# Nanobody variants against DctD

The target was the C4-dicarboxylate transport transcriptional regulatory protein DctD from Burkholderiaceae.

Target sequence: MDDKRELIVIVEDDSGLRRAVERLLRLSGFRTRSFHSAEDSNVFEFASEARCLVIDVQLPGISGPAFYGTLHLPRPPAVFMTAYDGVRMRRAIENAGAHTVLTKPFLGDALIKEILKATGSPH

Starting nanobody, numbered sequentially along the chain: QVQLVESGGGLVQAGGSLRLSCAASGFTLSDYQMGWYRQAPGKQRELVAAITMLGLAKYGDSVKGRFTISRGNAKNTVYLQMNSLSVEDTAVYYCARLIYILRRGRASIKPEYWGQGTQVTVSS

Predicted structure:
């Protein structure tokens, strides 16, 4: 089962939300790797394997959009999570090359739907 | 405007088969996890089967190997194929649209919308 499932990498500093998102995605049929910071030494290795990234905009150290902007092309699509949605935040996400953002709080179904859209996965 | 309409219930002899259908309207079925529940007389409503957005099927222990959940996205319909029926399967069967609720440290699934139910009666 785990070997055939597509990998989602999650970067989120809030341990409660990180665990909830990881569980949601595993229950939906994905496998997951999660990190509390984009500065974790293993994050780039797993990000290169991932089918999709789920990244909090506000992270300790390097921000989510800044981290995504540093990834070598081609790179997986990203779904960003944010506590608020403002013009500066939208611009940062756009400049990093991502187009999908979810404003907290969101339903788990919304996250899964955005991942499926971003990956073009049939279902 | 969300509607779920079950059909295909009825009277069947033990060992027989039935196929239930749940036609969805007011939403795109493939955008949600869908489930079948049942309620036998004097018992609580229980999950029988669910199918995730990715098409992963899950089953209650008592129906594994006998029941199959599937969906026809073109017809916006979810199905439950029920084989090797026994008297213990007698119940009202309900289709449900499910929603994932995220709480700190956990994810849970709860029914959001229900159909009206269809009676399945298995005679000995």
């Amino acid at each position: 089962m785990d070997d055939k499932r597509e990998l989602i990498v999650i970067v989120e500093d809030d341990s409660g939300l990180r665990r909830a998102v990881e569980r949601l995605l595993r229950l939906s049929g994905f496998r997951t790797r999660s990190f509390h910071s984009a500065e974790d030494s293993n994050v780039f290795e797993f990000a290169s394997e991932a089918r999709c990234l789920v990244i909090d905009v506000q992270l300790p150290g390097i921000s989510g959009p800044a981290f995504y902007g540093t990834l070598h092309l081609p790179r997986p699509p990203a779904v960003f999570m944010t506590a608020y949605d403002g013009v500066r935040m939208r611009r940062a996400i756009e400049n990093a090359g991502a187009h999908t953002v979810l404003t907290k709080p969101f339903l788990g179904d919304a996250l899964i739907k955005e991942i499926l859209k971003a990956t073009g996965s049939p279902h | 405007q969300v509607q779920l309409v079950e059909s295909g219930g009825g009277l069947v002899q033990a060992g027989g088969s039935l196929r239930l259908s749940c036609a969805a309207s007011g939403f795109t079925l493939s955008d949600y996890q869908m489930g079948w529940y049942r309620q036998a007389p004097g018992k609580q409503r229980e999950l029988v089967a669910a199918i995730t957005m990715l098409g992963l099927a899950k089953y209650g222990d008592s129906v594994k190997g006998r029941f199959t959940i599937s969906r026809g996205n073109a017809k916006n319909t979810v199905y439950l194929q029920m084989n090797s029926l026994s008297v213990e399967d007698t119940a009202v069967y309900y289709c449900a649209r499910l929603i994932y609720i995220l709480r700190r440290g956990r994810a849970s699934i709860k029914p959001e919308y229900w159909g009206q139910g269809t009676q399945v009666t298995v005679s000995s």

All structures and binding outcomes here were predicted by computer, not measured.

## Round 1: G105A

The G105A variant was predicted to associate with DctD far less readily than the starting design. Gly105 in CDR3 had formed a backbone-to-backbone hydrogen bond with target Gly16, and with alanine there the nanobody could not be placed reliably. Such a close approach may leave no room for a methyl group, or may need a backbone shape that favors glycine. The start remained the working design.

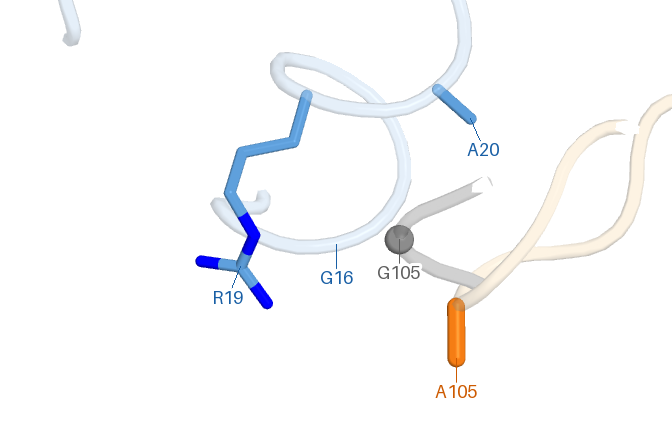
G105A near target Gly16, Arg19 and Ala20, with the old side chain gray, the new one orange and target residues blue. Throughout, dashed lines are the polar contacts of just the one model drawn; the text counts only contacts that most of the models share.

## Round 2: R106D

With R106D, the nanobody was modelled to bind far better. Arg106 in CDR3 had only grazed target Ala20, whereas aspartate formed a salt bridge with target Arg23. Binder Met53 also gained contact with target Lys113. Reversing the charge probably turned repulsion near the target's arginine into attraction. The swap entered the working design.

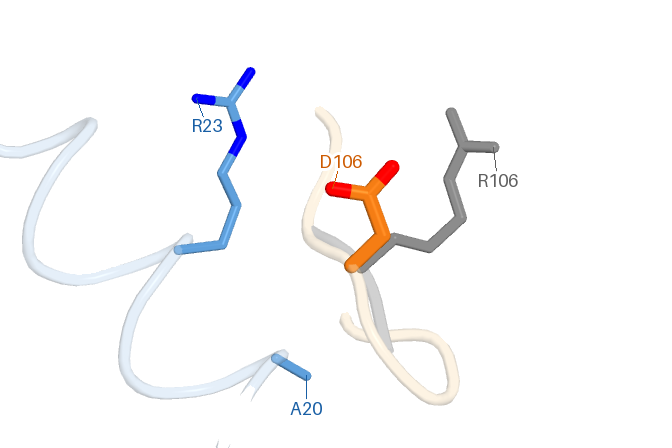
R106D beside target Ala20 and Arg23.

## Round 3: L102I+D106P

L102I+D106P gave a far worse predicted binder and was dropped. Binder Leu102 had rested against target Ala20, Leu24, Phe106 and Gly108, while binder Asp106 held the salt bridge. The variant had no dependable binding arrangement. Proline removes the charge and restricts the backbone, and isoleucine branches closer to the backbone than leucine, so either swap could have disturbed the loop.

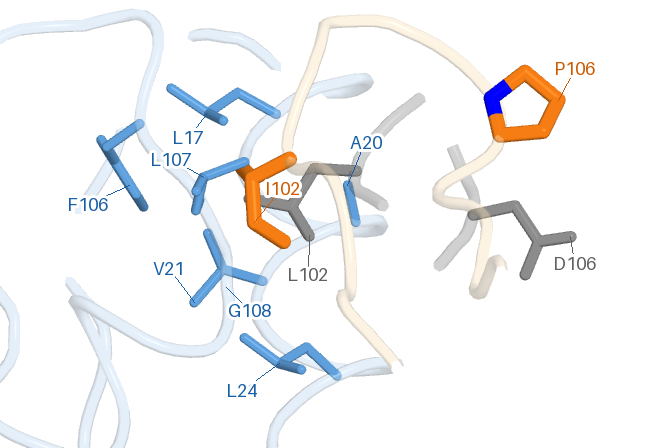
L102I+D106P with nearby target residues, including Ala20, Leu24, Phe106 and Gly108.

## Round 4: D106E

D106E was expected to make binding weaker. Glutamate kept the negative charge but lost the salt bridge, only brushing target Ala20 and Arg23. Its extra methylene apparently put the carboxylate out of position, suggesting that length mattered as well as charge. Aspartate stayed.

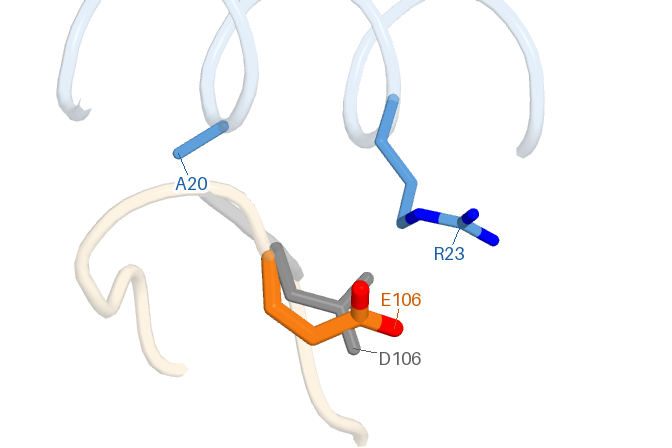
D106E beside target Ala20 and Arg23.

## Round 5: S30H+A107V

Applied to the working design, S30H+A107V favored predicted binding, and both swaps were kept. In CDR1, His30 lay against target His123 as serine had, though without serine's hydrogen bond to that residue's backbone. In CDR3, Val107 retained alanine's contacts with target Arg23 and Leu24. The larger side chains may have covered the same partners more fully, but their contributions could not be separated.

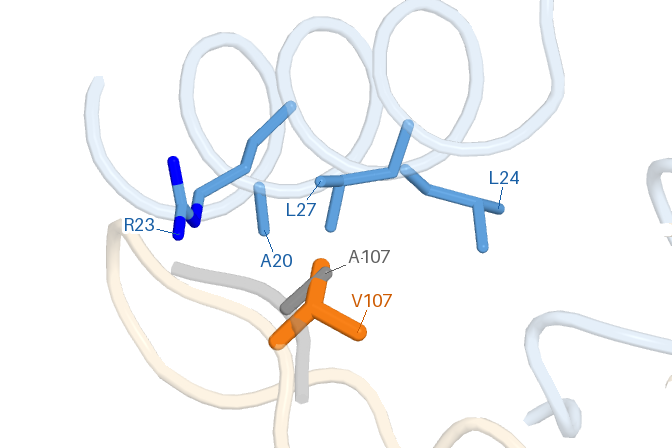
A107V among target Ala20, Arg23, Leu24 and Leu27.

## Round 6: M53L

M53L was a loss for computed binding. Met53 in CDR2 had stretched along a target helix, touching Asp109, Ile112, Lys113 and Leu116. Leucine reached only Ile112 and Leu116 of that group. The longer, flexible methionine seemed to follow this surface better than a branched side chain, and it was retained.

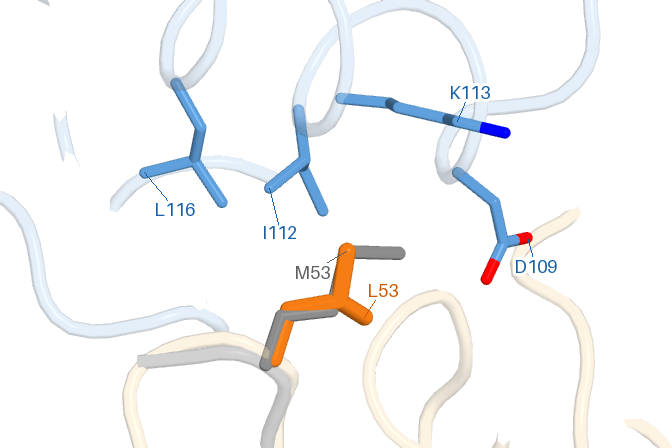
M53L beside target Asp109, Ile112, Lys113 and Leu116.

## Round 7: H30W

The H30W variant was predicted to associate about as readily as the working design. Tryptophan leaned on target His123 just as histidine had. That residue ends the target chain, where a larger ring may have had little more to cover. The binder kept His30.

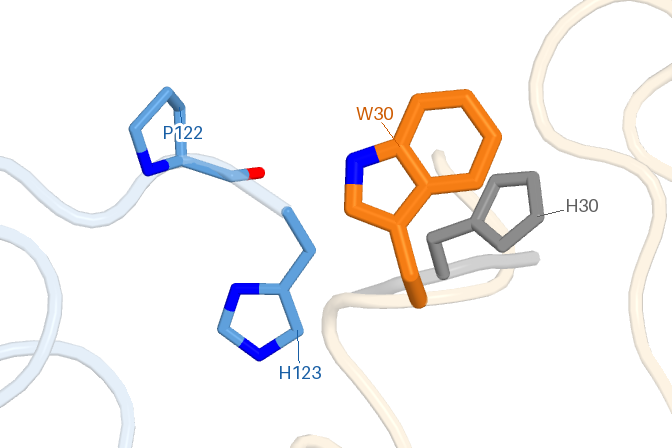
H30W next to target Pro122 and His123.

## Round 8: M53T+L54Y

With M53T+L54Y, the nanobody was modelled to bind far worse. Of methionine's partners on the target helix, binder Thr53 kept only Ile112. Binder Leu54 had touched target Gly29, Phe30 and Leu116, but tyrosine met only Phe30. Thinner packing across this hydrophobic patch was a likely cause, although neither swap could be blamed alone. Both were discarded.

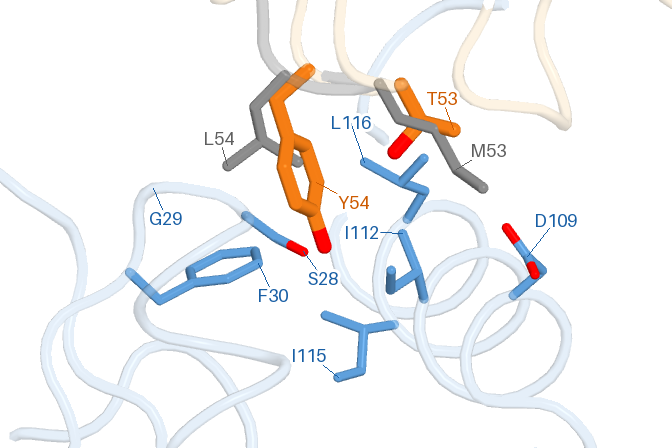
M53T+L54Y with surrounding target residues, including Gly29, Phe30, Ile112 and Leu116.

## Round 9: Y32N

Y32N brought essentially no change in predicted binding and was not adopted. Tyr32 in CDR1 had lain against target Lys113 and hydrogen-bonded to it, while asparagine scarcely reached it. That interaction apparently contributed little, perhaps because water can readily satisfy a lysine at the surface.

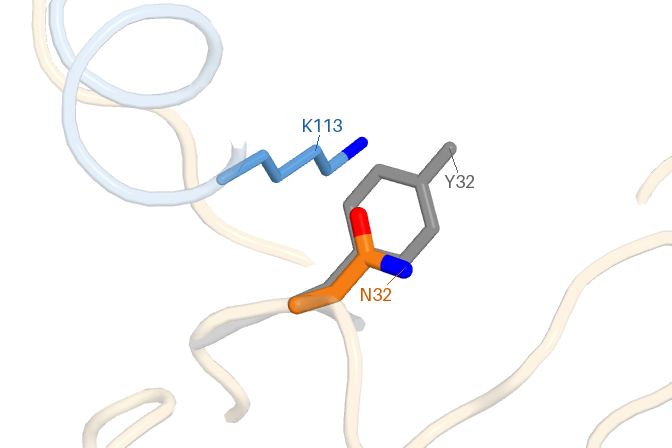
Y32N beside target Lys113.

## Round 10: D106L

D106L was expected to make binding much weaker. The salt bridge to target Arg23 disappeared, and the nanobody settled in a different orientation, with its Leu106 against target Phe106 and Leu107. The shift suggested that the charge pair had helped set the position of CDR3. Aspartate again stayed.

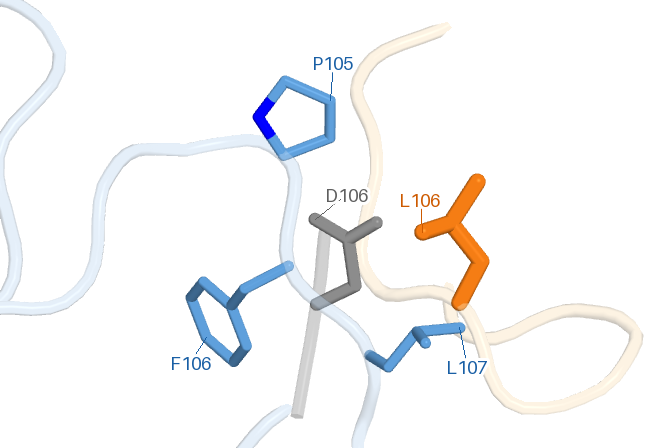
D106L near target Pro105, Phe106 and Leu107, with the old binder superimposed on the new pose.

## Round 11: M53F+L54R

Applied to the working design, M53F+L54R strongly disfavored predicted binding. Binder Phe53 kept target Ile112 and Leu116 but traded Asp109 and Lys113 for Ser28 and Phe30. Binder Arg54 formed a salt bridge with target Glu6 and a hydrogen bond to the target's Gly29 backbone, staying against Phe30 but leaving Leu116.

Elsewhere, binder His30 gained a hydrogen bond to the backbone of target His123, and binder Thr52 lost its bond to the backbone of target Ser28. The new polar contacts apparently could not make up for the altered fit of CDR2. Neither swap was kept.

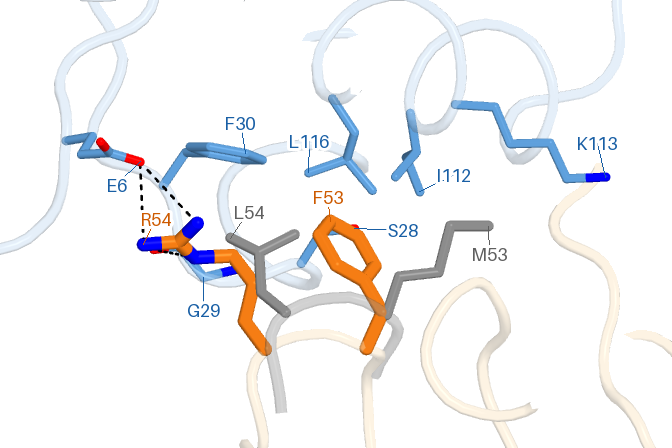
M53F+L54R with nearby target residues, including Glu6, Ser28, Gly29, Phe30, Ile112 and Leu116.

## Round 12: Y100L

Y100L was a gain for computed binding and joined the working design. Like tyrosine, Leu100 in CDR3 sat against target Leu24, Gly108 and Asp109, and its backbone hydrogen-bonded to the latter two. Contact with target Ile112 was lost, so the contacts alone did not explain the gain. The smaller side chain may simply have fitted with less strain.

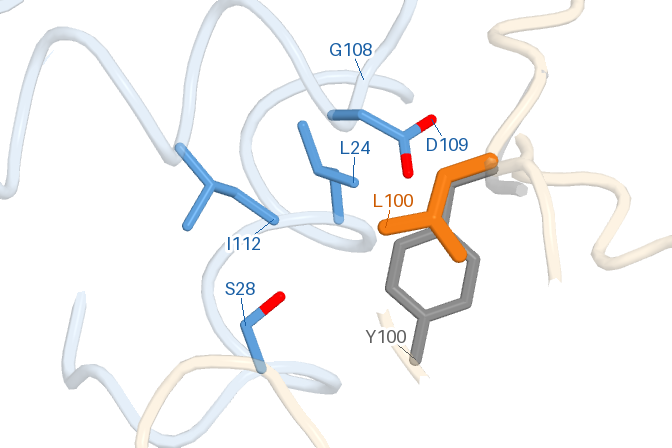
Y100L among target Leu24, Ser28, Gly108, Asp109 and Ile112.

## Round 13: I99W

The I99W variant was predicted to associate less readily than the working design and was set aside. Both Ile99 in CDR3 and its replacement touched target Leu107. No change of partner accounted for the decline, though the bulky indole may have been harder to accommodate.

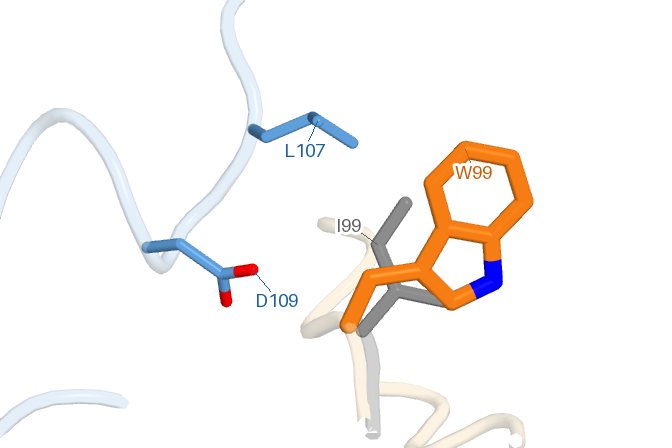
I99W beside target Leu107 and Asp109.

## Round 14: Y32F+L102F

With Y32F+L102F, the nanobody was modelled to bind worse. Binder Tyr32 by then only skimmed target Asp109 and Lys113, and phenylalanine retained just the faint Asp109 contact. Binder Phe102 kept leucine's contacts with target Ala20, Leu24 and Phe106 and added Val21 and Gly108. The added contacts could have reflected crowding, but the two swaps were not tested separately. Both were dropped.

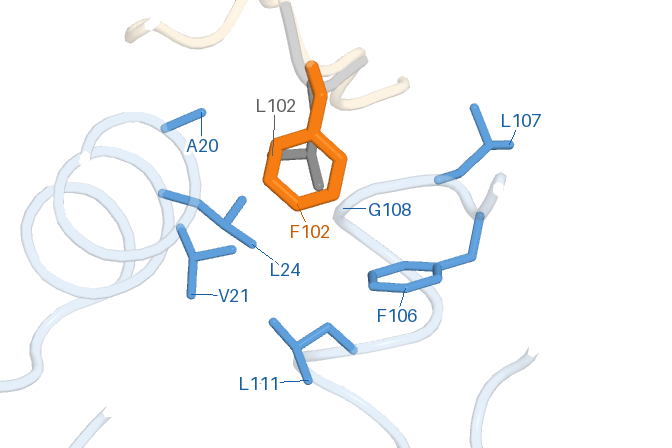
L102F with surrounding target residues, including Ala20, Val21, Leu24, Phe106 and Gly108.

## Round 15: I99Y

I99Y gave a worse predicted binder. Tyrosine met target Leu107, as isoleucine did, so the contacts again offered no explanation. Together with I99W, this suggested that the site suited a compact aliphatic side chain better than an aromatic ring. Isoleucine remained.

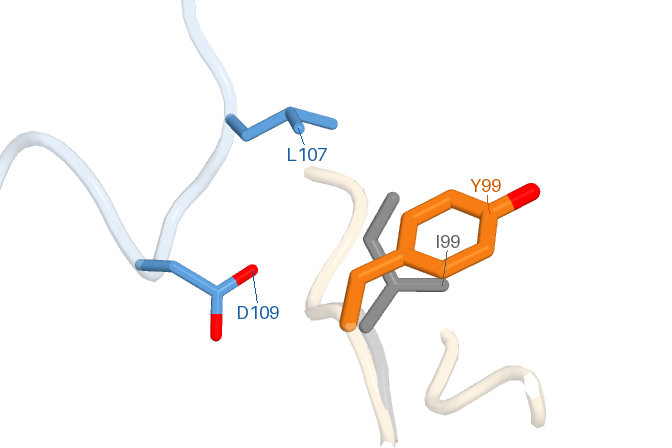
I99Y beside target Leu107 and Asp109.

## Round 16: K58A

K58A was expected to make binding weaker. Lys58 in CDR2 had donated a hydrogen bond to the backbone of target Leu27, whereas alanine made no lasting contact. Binder Ile99 also lost touch with target Leu107, so the long lysine may have helped steady the wider interface. It was retained.

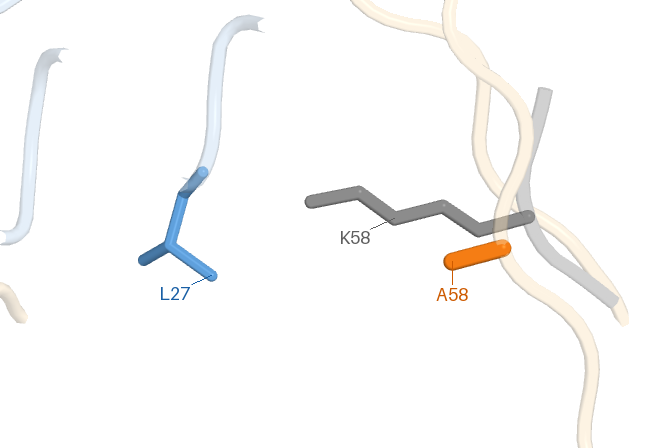
K58A near target Leu27.

## Round 17: L98T

Applied to the working design, L98T was roughly neutral for predicted binding. Leu98 in CDR3 and its threonine replacement both made only glancing contact with target Asp109, consistent with a minor role. Binder framework residue Asn73 gained a hydrogen bond to the backbone of target His123, without evident benefit. The swap was not carried forward.

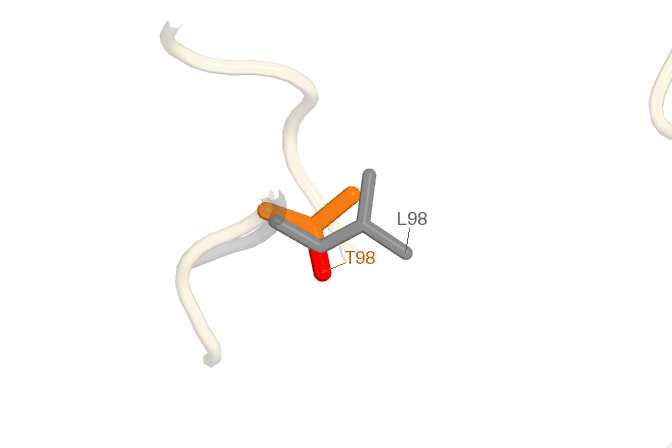
L98T, with no target residue close enough to be drawn.

## Final design and what the predictions favored

The best design in the series carried S30H+Y100L+R106D+A107V. It was predicted to bind far better than the start, and its interface was modelled with confidence.

Final sequence: QVQLVESGGGLVQAGGSLRLSCAASGFTLHDYQMGWYRQAPGKQRELVAAITMLGLAKYGDSVKGRFTISRGNAKNTVYLQMNSLSVEDTAVYYCARLILILRRGDVSIKPEYWGQGTQVTVSS

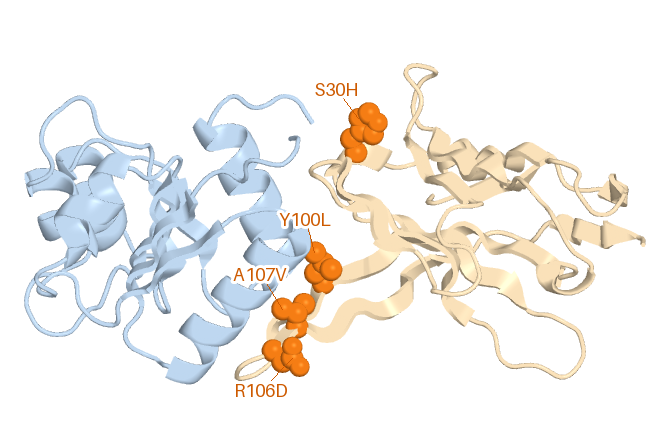
The whole final complex, with the target pale blue, the binder pale orange and side chains that differ from the start as orange spheres.

CDR3 carried most of the interface. The predictions favored aspartate at binder position 106, paired with target Arg23, and glycine at 105, against the backbone of target Gly16. Binder Arg104 formed a salt bridge with target Asp14 but was never varied. Aliphatic side chains supplied much of the packing: binder Ile99 met target Leu107, while binder Leu100, Leu102 and Val107 gathered around target Leu24.

In CDR2, the predictions favored flexible Met53 along the target helix bearing Ile112, and Lys58 reaching the backbone of target Leu27. Hydrophobic binder Leu54 covered target Phe30 and Leu116, and binder Thr52 hydrogen-bonded to the backbone of target Ser28. CDR1 was more permissive, tolerating tryptophan at 30 and asparagine at 32.

The predictions argued against enlarging binder Gly105, lengthening Asp106 or removing its charge, placing aromatic rings at 99, and shortening Met53 or Lys58. Paired swaps involving binder Leu54 or Leu102 also fared poorly. Overall, they favored medium-sized hydrophobic side chains and a precisely placed negative charge over added bulk.